User: The target is Clostridium protease synthase and sporulation negative regulatory protein PAI 1: MKVALKKCTLNDLFTLKELSIINYVDTYGQDNTPVNMAKYIDKSFSVEKLSREIINENSGVYFMYIDDMLGGYVKLNKYKAQKDIKNPRSMEIEKIYILKDYQGKDIVEEFIEQVIKVARNDSKEFIWLGICERNDREISFYERNGFKEIGKHSFKVGEKLETKFIMHKYIK

The starting nanobody is: QLQLVESGGGLVQAGGSMRLSCAASGTYNFSSMGWHRQAPGKQRELVAKIIRGAPLYDDSVKGRFTISRDNTKNTVYLQMNSLKVEDTAVYYCAAIPIRNLYPVYWGQGTQVTVSS

How does it sit?

Model: Its CDR2 loop lies against target helices, while CDR3 reaches strand residues Met69 and Leu70. Binder Ser32 and Lys49 meet target Glu18 through a hydrogen bond and a salt bridge. Numbering is sequential along each chain. All structures and binding effects here are computed, not observed.

User: What does the binder mutation R52Y do?

Model: It underperforms badly in silico. In CDR2, Arg52 forms salt bridges with target Asp26 and Asp101. Tyrosine cannot supply that charge, a plausible cause, though the variant has no reliable pose.

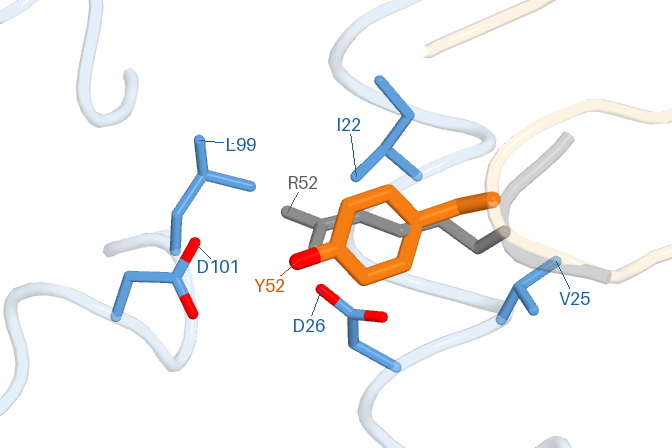
R52Y overlaid on the parent's pose, with the old side chain gray, the new orange, and target Ile22, Asp26 and Asp101 blue. Here and below, any dashes link polar atoms that lie close in one sampled model; the text counts only contacts that most of the models share.

User: And N100Y, in CDR3?

Model: This also heavily underperforms the parent sequence in silico. Asn100 hydrogen-bonds to the backbone of target Leu70. A bulky ring may not fit there, but its placement is uncertain.

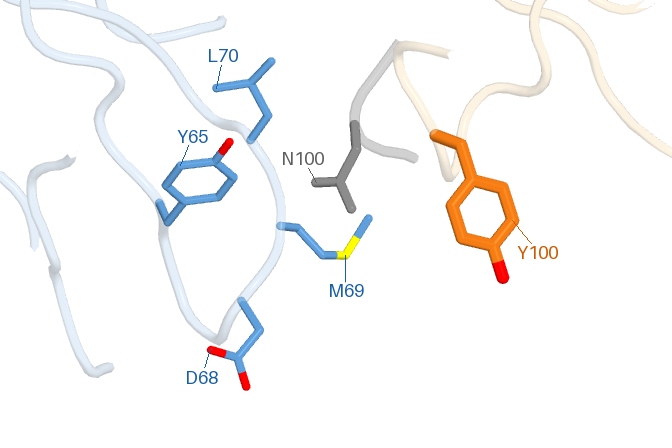
N100Y overlaid on the parent's pose, near target Met69 and Leu70.

User: What about L56W?

Model: In silico, it underperforms. CDR2's Leu56 rests against target Ile41. Tryptophan may be too large, although no dependable pose shows this.

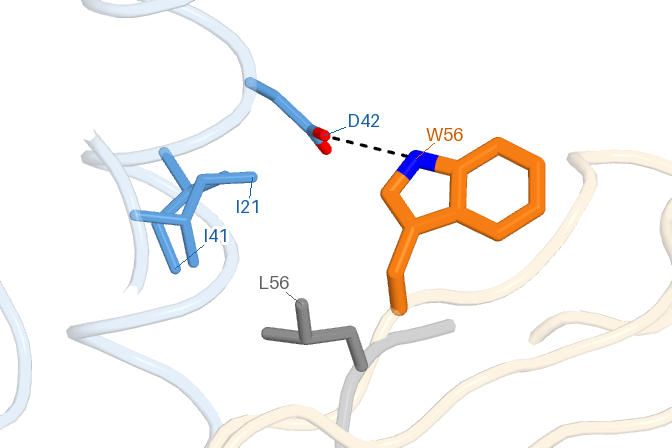
L56W beside target Ile21, Ile41 and Asp42.

User: And A54L?

Model: It outperforms by a wide margin in silico and enters the parent sequence. Ala54 in CDR2 touches target Val25, whereas leucine reaches Pro34 and Met37, probably burying more nonpolar surface. Hydrogen bonds also appear from binder Ser31 to target Glu18, and from binder Leu101's backbone to target Thr15.

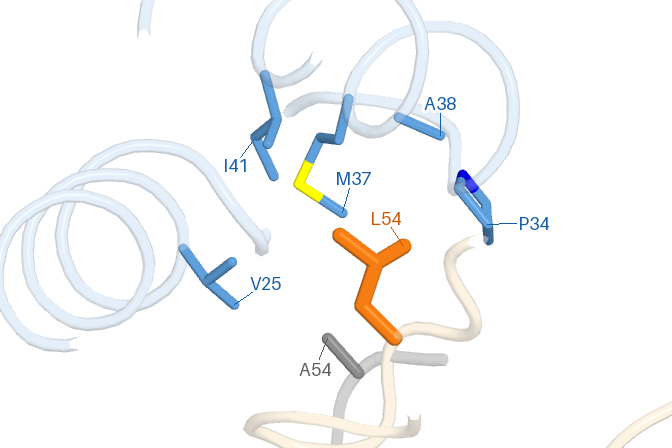
A54L with target Val25, Pro34 and Met37.

User: How does a round combining R52L, L54V and Y102E go?

Model: The trio strongly underperforms in silico. Leu52 gives up the salt bridge to target Asp26, Val54 trades target Pro34 for Val25 and Ala38, and CDR3's Glu102 only grazes target Leu70. This round cannot apportion the blame.

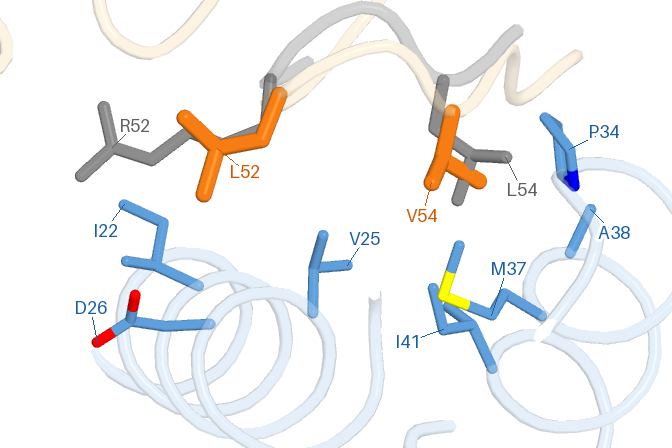
L54V and R52L near target Val25, Asp26, Pro34 and Met37.

User: What about N29S, S32N and L56F?

Model: Together they underperform severely in silico, with no trustworthy pose. In the parent sequence, Asn29 makes no lasting contact, Ser32 bonds to target Glu18, and Leu56 touches target Ala38 and Ile41. Larger residues might disturb either site.

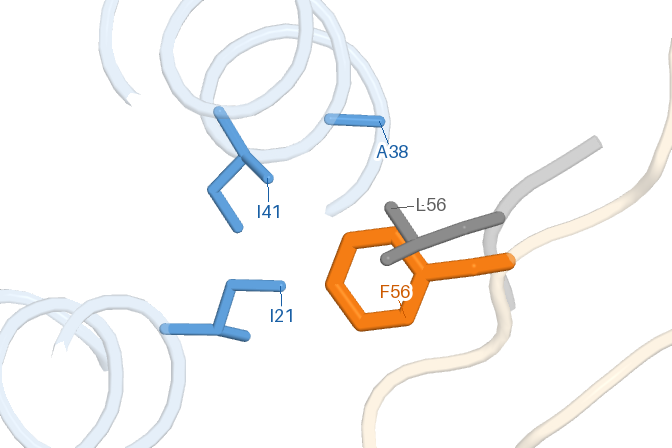
L56F beside target Ile21, Ala38 and Ile41.

User: And R52L alone?

Model: It underperforms greatly in silico. Leucine still touches target Ile22 and Val25 but cannot pair with Asp26, and the hydrogen bond to target Thr15 disappears. The charge appears valuable in this background.

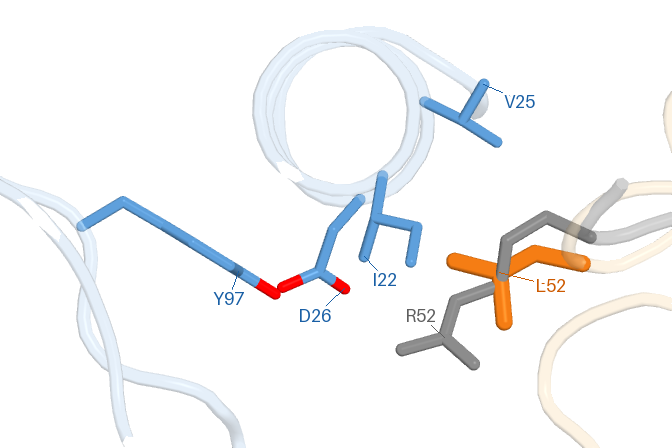
R52L with target Ile22, Val25 and Asp26.

User: What does L101I do?

Model: The parent sequence outperforms it in silico. CDR3's Leu101 nestles among target Glu18, Leu19, Ile22 and Leu70. Isoleucine packs against Thr15 but loses Glu18 and Ile22, while neighbouring binder residues lose strand contacts. Branching nearer the backbone may shift the loop.

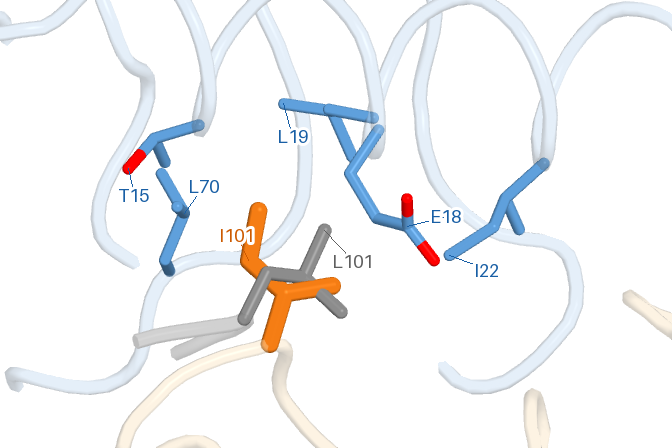
L101I among target Thr15, Leu19, Ile22 and Leu70.

User: And I96N?

Model: It underperforms in silico. CDR3's Ile96 leans on target Glu18, which asparagine merely brushes, and binder Asn100 lets go of target Leu70. Nonpolar bulk may support the loop here.

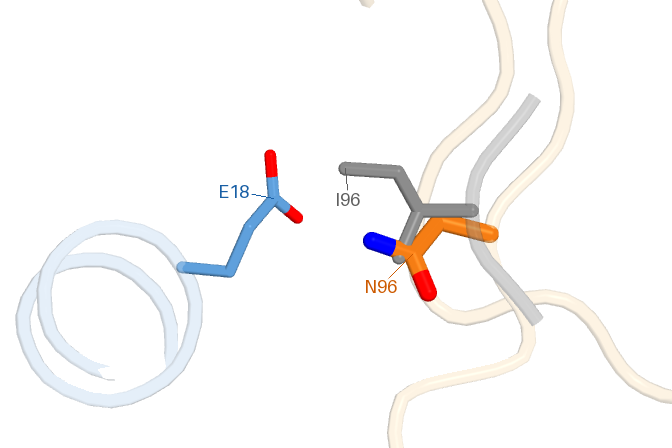
I96N beside target Glu18.

User: How about I51T, in CDR2?

Model: It comes out about level in silico and is not kept. Ile51 touches target Glu18, Ile21 and Ile22. Threonine retains Ile21 and hydrogen-bonds to Glu18, perhaps offsetting the lost packing.

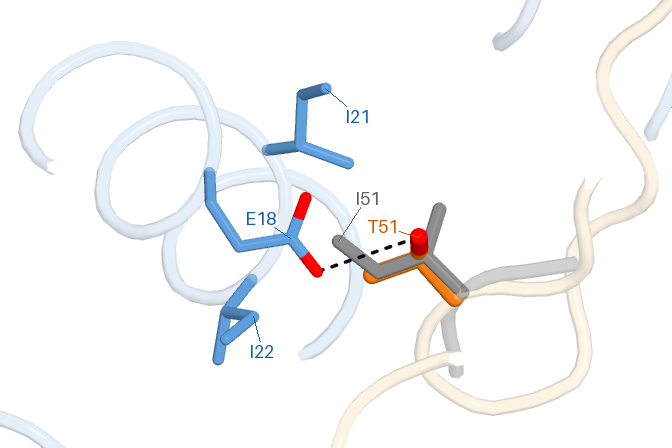
I51T with target Glu18, Ile21 and Ile22.

User: And I51D?

Model: Aspartate underperforms sharply in silico. It would put a negative charge beside target Glu18 and nonpolar Ile21, a likely penalty, though the pose is unresolved.

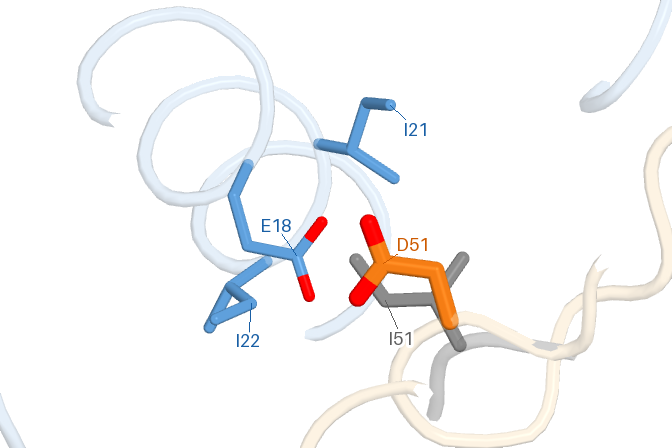
I51D overlaid on the parent's pose, near target Glu18, Ile21 and Ile22.

User: What about S31A, in CDR1?

Model: It roughly ties in silico, and serine stays. Alanine loses the hydrogen bond to target Glu18 and just skims Ile22, suggesting that bond is dispensable.

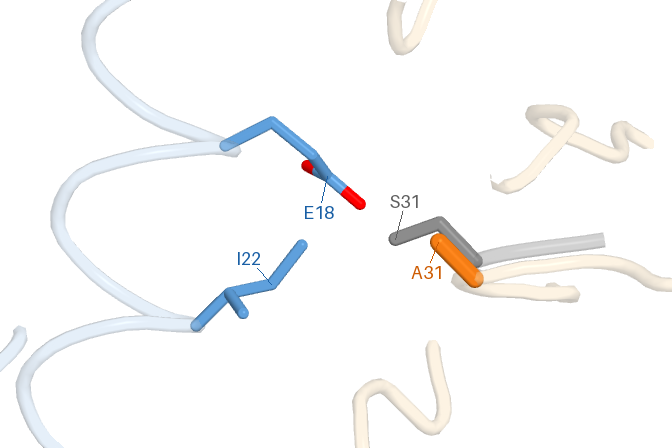
S31A near target Glu18 and Ile22.

User: And a round with R52L, Y102E and P103R?

Model: This combination outperforms in silico and becomes the parent sequence. Leu52 again touches target Ile22 and Val25 without a salt bridge. Where binder Tyr102 grazed target Thr15, Glu102 hydrogen-bonds to target Tyr65 and packs against it and Leu70, despite the target's negative Asp12 nearby. Neither proline nor arginine at binder position 103 makes steady contact.

Since R52L alone is costly, the CDR3 pair appears to compensate. The earlier trio also had Glu102, but with Val54 and Pro103, so no single mutation earns the credit.

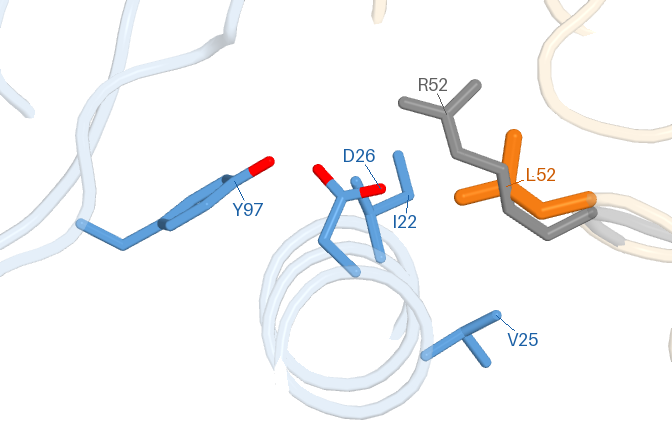
R52L beside target Ile22, Val25 and Asp26.

User: What does P97L do?

Model: In silico, it outperforms the parent sequence only after accounting for nothing but this one CDR3 change, which I will take up in its turn; the round that comes first is S31N, K49I and E102D.

User: How do those fare?

Model: They underperform drastically in silico, with no credible pose. Isoleucine removes Lys49's salt bridge to target Glu18, Asn31 alters another Glu18 partner, and the shorter Asp102 may miss target Tyr65. Any could contribute.

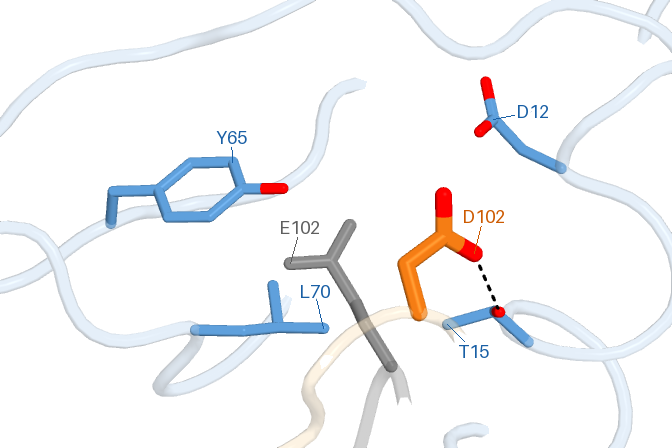
E102D near target Asp12, Tyr65 and Leu70.

User: And I51K?

Model: It underperforms by far in silico. Lysine might seem suited to target Glu18, but the variant cannot be placed reliably. Ile51's partly nonpolar site seems to accept neutral threonine yet neither charge.

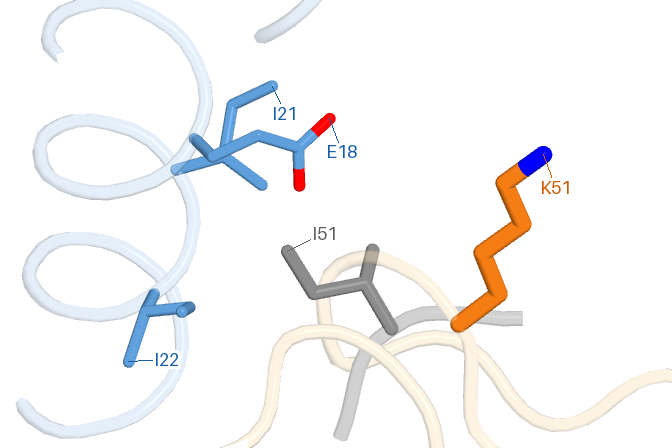
I51K with target Glu18, Ile21 and Ile22.

User: And P97L?

Model: It outperforms in silico and is carried forward. Neither residue contacts the target steadily, so the contacts do not explain the gain. Removing proline may let CDR3 relax.

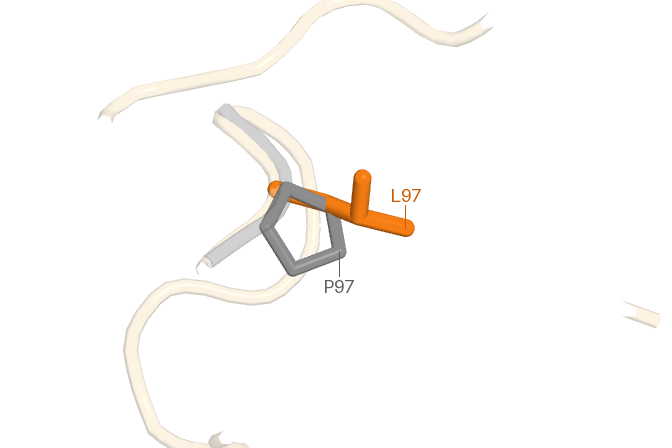
P97L, with no target residue close enough to draw.

User: What about S32R, I51N and L101F?

Model: In silico, the set underperforms heavily, and its pose is uncertain. It replaces Ser32's bond to target Glu18, Ile51's packing against target Glu18 and Ile21, and Leu101's fit among target Ile22, Leu70 and Leu99. Crowding or lost nonpolar contact could be responsible.

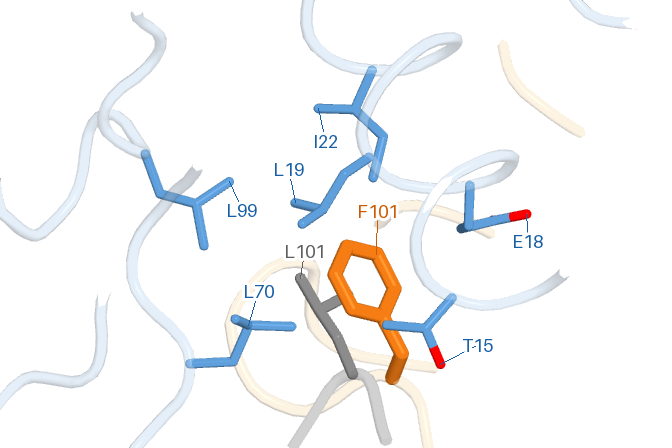
L101F among target Ile22, Leu70 and Leu99.

User: Which design is best overall?

Model: The one carrying R52L, A54L, P97L, Y102E and P103R far outperforms the start in silico, with a confidently predicted interface: QLQLVESGGGLVQAGGSMRLSCAASGTYNFSSMGWHRQAPGKQRELVAKIILGLPLYDDSVKGRFTISRDNTKNTVYLQMNSLKVEDTAVYYCAAILIRNLERVYWGQGTQVTVSS

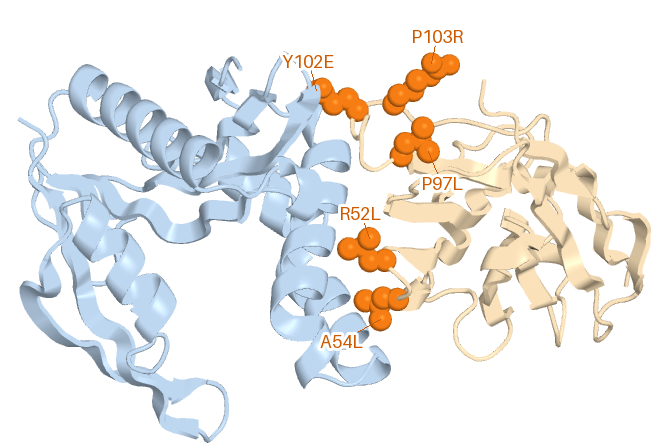
The final complex, with the target pale blue, the binder pale orange and changed side chains as orange spheres.

User: What does this target want from a binder?

Model: The predictions favor aliphatic CDR2 side chains against the target's helices: Leu52 on Ile22 and Val25, Leu54 on Pro34 and Met37, and Leu56 on Ala38 and Ile41. Binder position 51 suits isoleucine or threonine, while Ser32 and Lys49 provide polar partners for target Glu18. In CDR3, they favor Ile96, Leu97, Asn100 and Leu101, with Glu102 and Arg103 together.

They disfavor charge at binder position 51, aromatic bulk at 56 or 100, reshaping Leu101, and removing Arg52 without the accompanying CDR3 changes.